# Antibody Fv design against a DUF3572 domain-containing protein

The target is a DUF3572 domain-containing protein from Hyphomicrobiales.

Target sequence: MTKGPKNPQEVAEFVAIQALSFLASDPERLGLFLTESGIGPQTLRTAAADPKFLAGVLDFIVRDDATVKAFADASQLTPQAVANAREVLEPRWE

Starting Fv, numbered sequentially along each chain: VH: QVQLVQSGAEVKKPGASVKVSCKASGYIFTLHSIHWVRQAPGQGLEWMGYIIPSSGDTKYNEKFRGKATMTSDTSASTAYMELSSLRSDDTAVYYCARLEIIFLAFLYWGQGTTVTVSS VL: DIVMTQSPSTLSASVGDRVTITCKASQDISDSLAWYQQKPGKAPKLLISDGSTLLSGVPSRFSGSGSGTEFTLTISSLQPDDFATYFCQQYLRLPYTFGQGTKLEIK

A model of the two together, with the target as the first chain:
């Protein structure tokens, strides 16, 4: 992982890490995400290095407009930038 | 680098209130909660609660509900905790702290603010 | 609330000694346990997370073990800088709770 984003993948991973920080800032919201994902808190550190997990974080964020808006506001991103990052991490076609 | 710098020591009389500040730097303030932890003289650590700066939402340890009020000013990257109706047993060092998300433990701490309540 | 109980409350030891501090949780907390070191007048310093994960920059003489309800912090060869108070903390459930502390003193 290079320091600072250089390409679309690195930018998307950076956005997803910010989203994880956003979820972790509210332990109750983090708990809901972990329960739905089937991941315990003790595995979070290992999972945060996995692009599939990071895509799942963004999936959880983008499901509902209020959450996307809250995260975008907190991170000073646009909702479109959040959605674009999700698509970069795990495109839905081959 | 992440830093949390707290306001200076306070001496108060019973019945007064005090507002402790915690200025954050080195990270995006609105992406992380700020927690407050107290330590009475010669005692252990007690978690008091947290504030989520992006929403203003708070969660309090029930022991401190009604005693502590946590707020933040996102434009100043500063969290505050106000203690009301001070009593002598509120004498303690009060810390602000932030989790490191990959450890989910308190990696970053302010230097502490000593609040002394005496008649 | 999850009660964290440390033993011993005070431990006297000499430089070079191997010391062990125990922390017991009142219910299963899996690996959601941290250890902190605190010196007088200073904020706590995170040493170990997840029961056994040593933070970067923490001397390798510190180690943590345990899972579930019983955890230990071990210092393999005590150094002068290690005389301090040590706290365990669970972070599985709110409210987060700390052990009462173990003061490690020079003998």

All structures here are modeled, and every effect on binding is a prediction, not a measurement.

## CDR-H3 and CDR-L1

The first mutant carries heavy-chain I101→V in CDR-H3, and it comes out ahead of the starting design in the prediction. Isoleucine rests against L20 and A24 on a target helix. Valine keeps both contacts and adds target S21. It is still branched and hydrophobic but one carbon smaller, which may let the loop settle more closely against the helix. This mutant becomes the reference, the design on which the next mutant is built and against which it is judged.

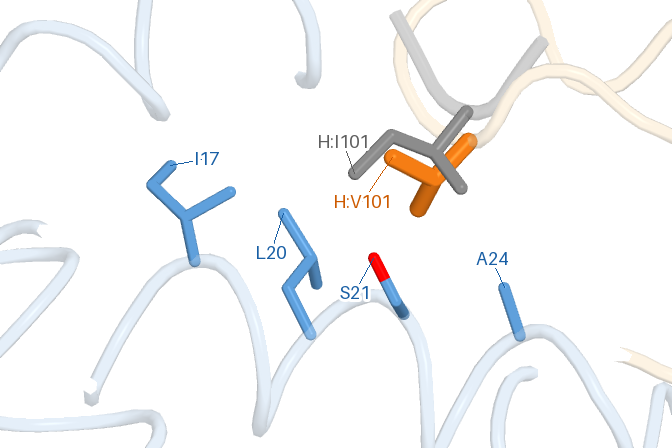
Heavy-chain I101→V beside target I17, L20, S21 and A24, with the old side chain gray, the new one orange and target residues blue. Dashes in these pictures mark polar contacts in a single prediction; the text goes by what most predictions agree on, which may be fewer bonds.

Light-chain D31→S and S32→V, made together in CDR-L1, put the design ahead in the prediction. Position 31 only grazes target Q42 before and after, whereas valine at 32 turns a marginal contact with target P41 into real packing. A nonpolar side chain suits the proline ring, although removing the neighboring negative charge could also contribute. Both substitutions enter the reference.

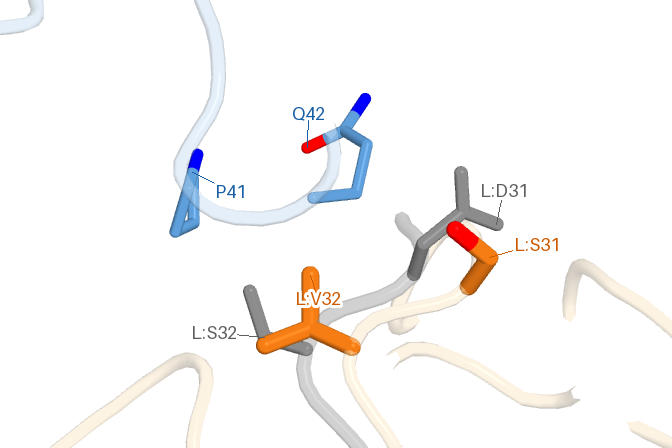
Light-chain D31→S and S32→V with target P41 and Q42.

With heavy-chain L104→W in CDR-H3, the design comes out far behind in the prediction. Leucine sits against a hydrophobic cluster of target L30, P41 and L44, and the tryptophan mutant cannot be placed reliably on the target. The indole is probably too bulky for that space. Leucine stays.

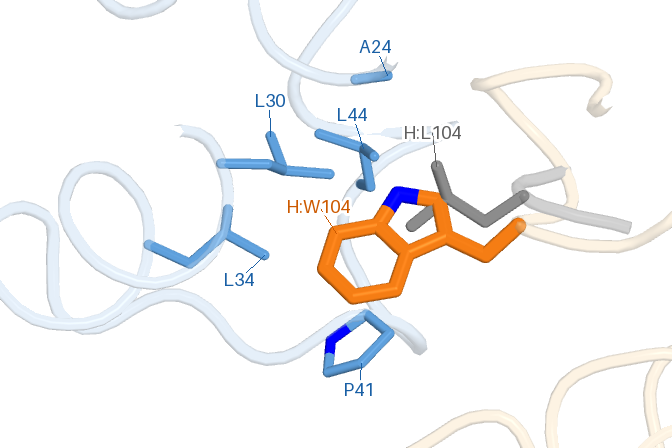
Heavy-chain L104→W among target A24, L30, L34, P41 and L44.

## CDR-H1, CDR-L3 and the contact with target R45

The next mutant combines heavy-chain L31→Y in CDR-H1 with light-chain L92→Y in CDR-L3, and falls far behind in the prediction. In the reference, heavy-chain L31 nestles among target Q18, F22, F71, A74 and S75, while light-chain L92 has no consistent partner. The mutant has no dependable binding geometry. Crowding at heavy-chain 31 is a plausible cause, but the two substitutions are not tested separately, and neither is kept.

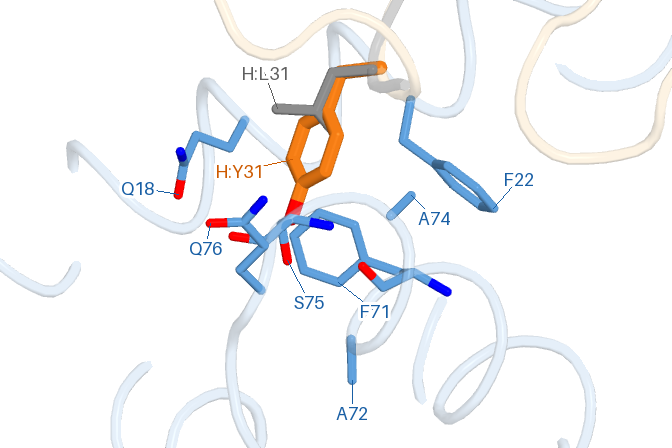
Heavy-chain L31→Y laid onto the reference pose, near target Q18, F22, F71, A74 and S75.

Heavy-chain F103→E in CDR-H3 comes out about level with the reference in the prediction. Phenylalanine lies against target R45, and glutamate forms a salt bridge with the same residue. Meanwhile, heavy-chain L104 loses its contact with target P41. The charge pair may simply offset the lost packing, and the reference retains phenylalanine.

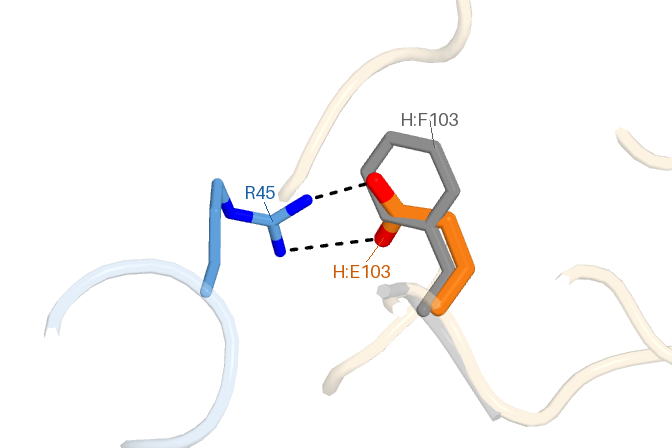
Heavy-chain F103→E next to target R45.

The prediction puts light-chain Y96→W in CDR-L3 ahead of the reference. Tyrosine only brushes target P27, whereas tryptophan packs against it. Proline rings pair well with aromatic faces, and the larger indole appears to span a gap that tyrosine leaves open. The substitution is carried forward.

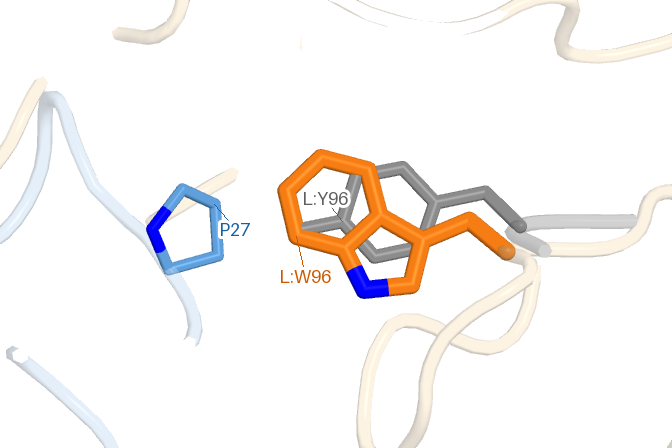
Light-chain Y96→W next to target P27.

## Around target S25 to E28

Heavy-chain S33→Y in CDR-H1, paired with light-chain S49→W in the framework, lands far behind in the prediction. Heavy-chain S33 sits against target S25 and hydrogen-bonds to its backbone, while light-chain S49 makes no lasting contact with the target. No convincing complex emerges for the mutant. A position so near the target backbone probably lacks room for tyrosine, though the framework tryptophan could also disturb the Fv. Both are discarded.

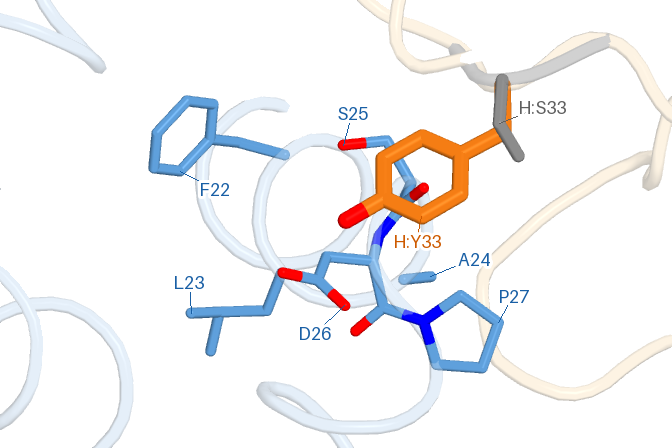
Heavy-chain S33→Y laid onto the reference pose, alongside target F22 through P27.

A mutant with heavy-chain T30→M in CDR-H1 and I52→Y in CDR-H2 also comes out far behind in the prediction. Threonine touches target A74 and hydrogen-bonds to its backbone, and isoleucine covers target S25 and D26. The mutant's placement is too uncertain to show new contacts. Methionine lacks threonine's hydroxyl and tyrosine needs more space than isoleucine, so either could be responsible. The reference is unchanged.

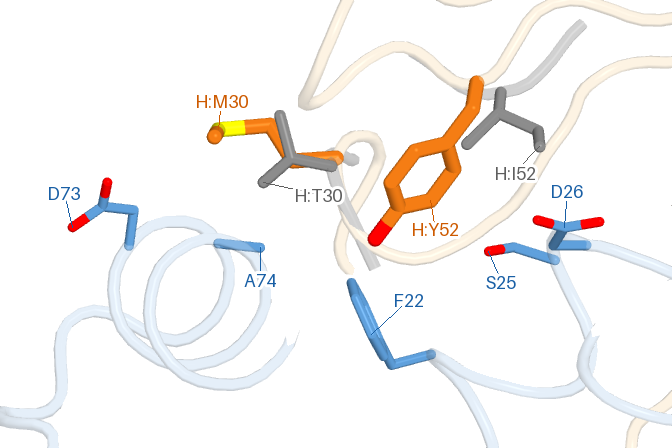
Heavy-chain T30→M and I52→Y with target F22, S25, D26, D73 and A74.

Combining heavy-chain K59→R in CDR-H2 with L99→F in CDR-H3 leaves the design far behind in the prediction. The local contacts do not explain this, since arginine preserves the salt bridge to target E28 and position 99 still only skims target A24. Elsewhere, heavy-chain L104 loses target L30, and target Q42 loses both its hydrogen bond with light-chain S30 and its packing with light-chain V32. The larger side chains may shift how the Fv sits. Neither is adopted.

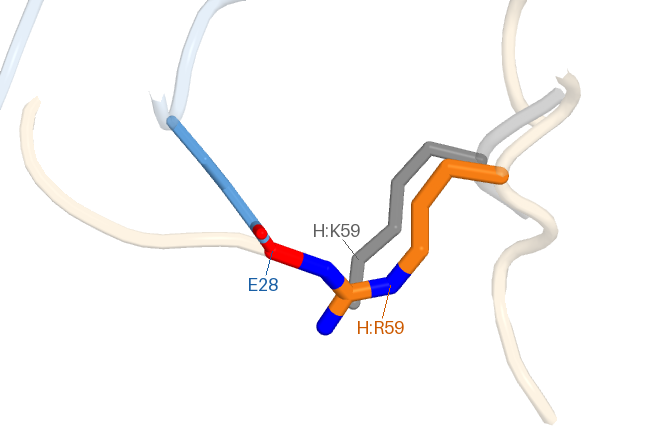
Heavy-chain K59→R opposite target E28.

Heavy-chain Y50→L in CDR-H2 and L104→K in CDR-H3 together come out far behind in the prediction. Tyrosine hydrogen-bonds to target D26 and leans on P27, while leucine 104 occupies the target's L30, P41 and L44 patch. The mutant finds no well-defined orientation. One substitution removes a hydroxyl and an aromatic ring, and the other brings a charge to a hydrophobic surface, so both may be costly. The original residues stay.

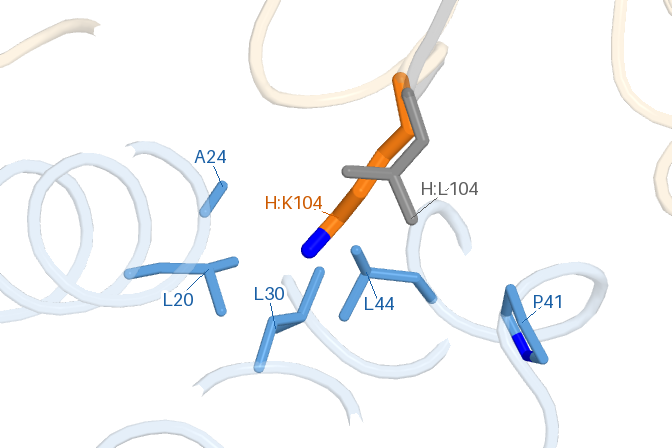
Heavy-chain L104→K laid onto the reference pose, among target L20, A24, L30, P41 and L44.

When heavy-chain K59→R is paired with light-chain V32→L, the mutant comes out behind in the prediction. Leucine touches target P41 and Q42 just as valine does. This time, however, arginine fails to hold the salt bridge with target E28, and light-chain S30 again loses its hydrogen bond to target Q42. These missing polar contacts may account for the setback. Arginine is never tested alone, so its share is unclear, and both substitutions are dropped.

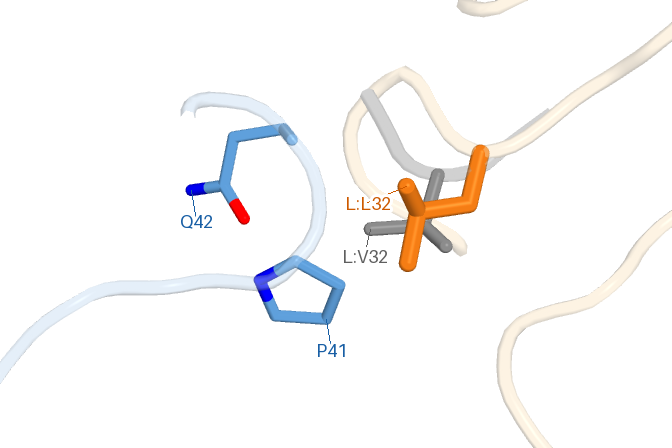
Light-chain V32→L with target P41 and Q42.

## Along the target helix from I17 to S25

Heavy-chain V101→G comes out far behind in the prediction. In the current reference, valine presses on target L20 and S21, whereas glycine scarcely reaches S21 and A24. Other heavy-chain contacts rearrange: E100 gains a salt bridge to target R45, I102 picks up target L20, L31 trades target F71 for F22, and L104 loses target P41 and L44. Valine probably both fills space and steadies CDR-H3, and the new contacts do not appear to compensate. It stays in the reference.

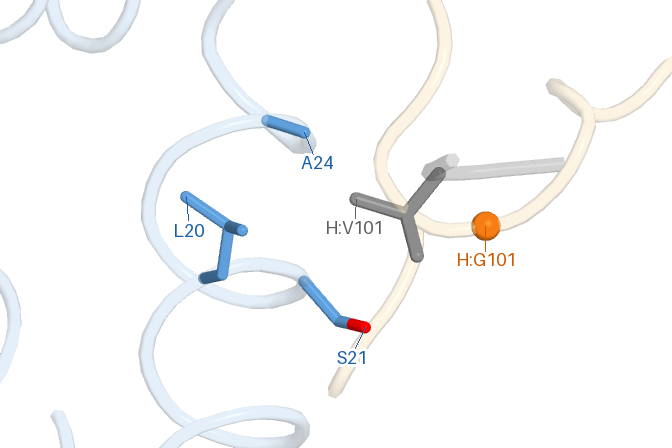
Heavy-chain V101→G facing target L20, S21 and A24.

The prediction places the double substitution of heavy-chain L31→K and V101→Y far behind. In the reference, leucine meets target Q18, F71, A74 and S75, and valine meets target L20 and S21. The mutant gives no trustworthy arrangement to compare. Lysine may be poorly suited to a partly nonpolar patch, and tyrosine is likely oversized where valine already fares better than isoleucine. Neither is kept.

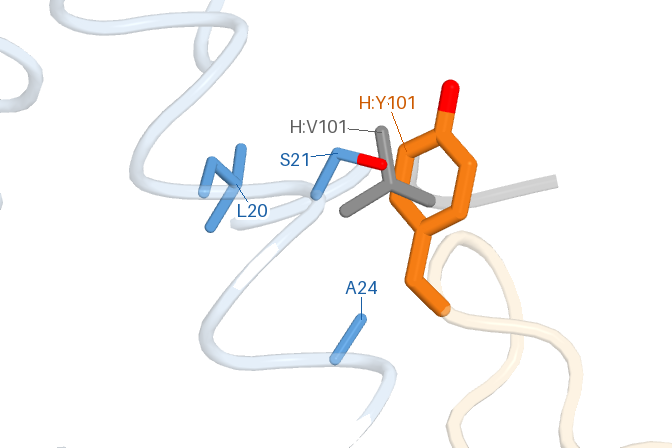
Heavy-chain V101→Y facing target L20, S21 and A24.

Heavy-chain S33→G moves the design ahead in the prediction. Glycine gives up serine's hydrogen bond to the backbone of target S25 and retains only a faint contact there. In exchange, three heavy-chain residues gain packing: L31 with target F22, Y50 with target D26, and K59 with target E28. Removing the side chain seems to let the neighboring residues draw closer, which may be worth more than the hydrogen bond. This mutant becomes the reference.

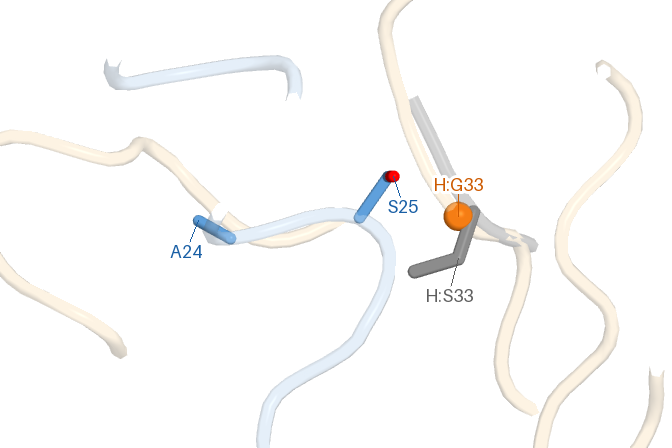
Heavy-chain S33→G beside target A24 and S25.

## CDR-H3 near target R45

Heavy-chain F103→L leaves the design roughly even with the reference in the prediction. Leucine does not maintain phenylalanine's contact with target R45. Heavy-chain V101 also loses target A24, and light-chain V32 loses target Q42. Taken with the glutamate mutant, this suggests that the ring at 103 contributes little to predicted binding. The reference keeps phenylalanine.

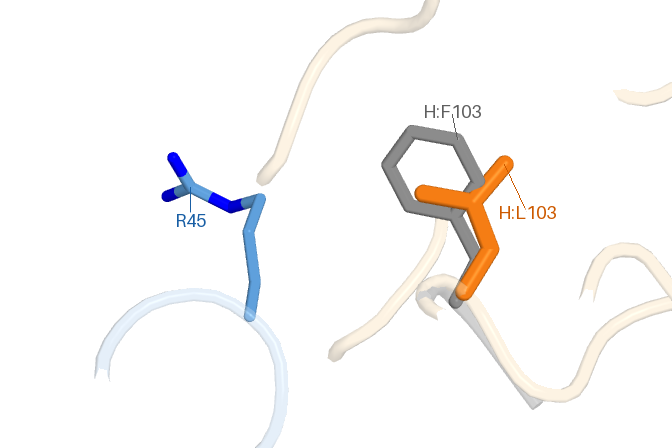
Heavy-chain F103→L next to target R45.

With heavy-chain T58→A in CDR-H2 and I102→L in CDR-H3, the mutant comes out ahead in the prediction. Position 58 has no stable target contact in either form. At 102, isoleucine's packing against target R45 gives way to light contacts spread over target I17, L20, R45 and A48. Heavy-chain K59 gains a salt bridge to target D26 and loses its packing against E28, though it still pairs with that residue's charge. The gain could reflect a small adjustment of CDR-H2, an easier fit for CDR-H3, or both. Both substitutions are kept.

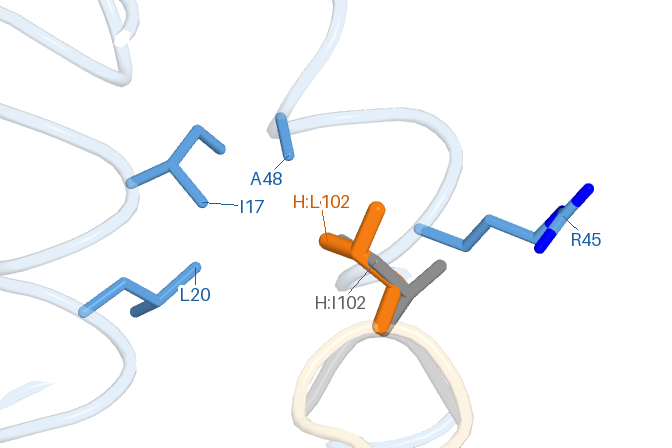
Heavy-chain I102→L among target I17, L20, R45 and A48.

## The whole interface

This last reference is the best design overall. It comes out far ahead of the starting Fv in the prediction, and its interface is modeled with confidence. It carries heavy-chain S33→G, T58→A, I101→V and I102→L, along with light-chain D31→S, S32→V and Y96→W.

Final Fv: VH: QVQLVQSGAEVKKPGASVKVSCKASGYIFTLHGIHWVRQAPGQGLEWMGYIIPSSGDAKYNEKFRGKATMTSDTSASTAYMELSSLRSDDTAVYYCARLEVLFLAFLYWGQGTTVTVSS VL: DIVMTQSPSTLSASVGDRVTITCKASQDISSVLAWYQQKPGKAPKLLISDGSTLLSGVPSRFSGSGSGTEFTLTISSLQPDDFATYFCQQYLRLPWTFGQGTKLEIK

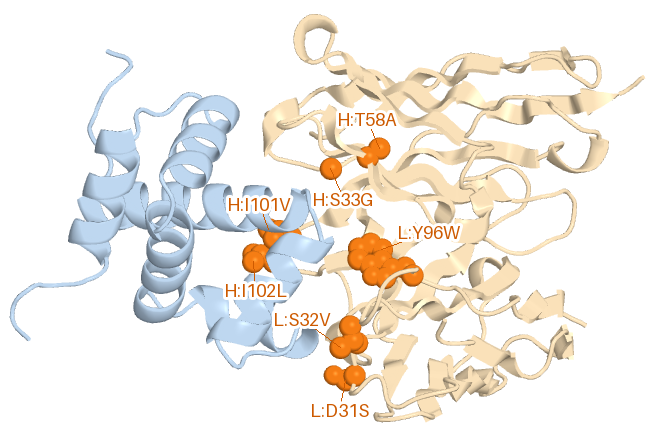
The whole final complex, with the target pale blue, the Fv pale orange and side chains that differ from the start shown as orange spheres.

## What the target wants from a binder

The predictions favor hydrophobic side chains of modest size at three heavy-chain positions. L31 lies against target Q18, F22, F71, A74 and S75, V101 against target L20, S21 and A24, and L104 against target L30, P41 and L44. On the light chain, they favor tryptophan at 96 against target P27 and, as a pair with serine at 31, valine at 32 against target P41 and Q42.

Polar contacts accompany this packing in the favored model. Heavy-chain T30 hydrogen-bonds to the backbone of target A74, heavy-chain Y50 to target D26, and light-chain S30 to target Q42. Heavy-chain K59 pairs with the acidic target residues D26 and E28. Next to target S25, the model retains heavy-chain I52 and does best with glycine at heavy-chain 33. Heavy-chain 103 is tolerant, with phenylalanine, glutamate and leucine faring about equally.

The clearest things to avoid are tryptophan at heavy-chain 104 and glycine at heavy-chain 101. The double substitutions warn, less conclusively, against lysine at heavy-chain 31 or 104, tyrosine at heavy-chain 31, 33, 52 or 101, and arginine at heavy-chain 59. Overall, the predictions favor added bulk where it turns a marginal contact into packing, as at the two target prolines, and disfavor it where a side chain already fits closely.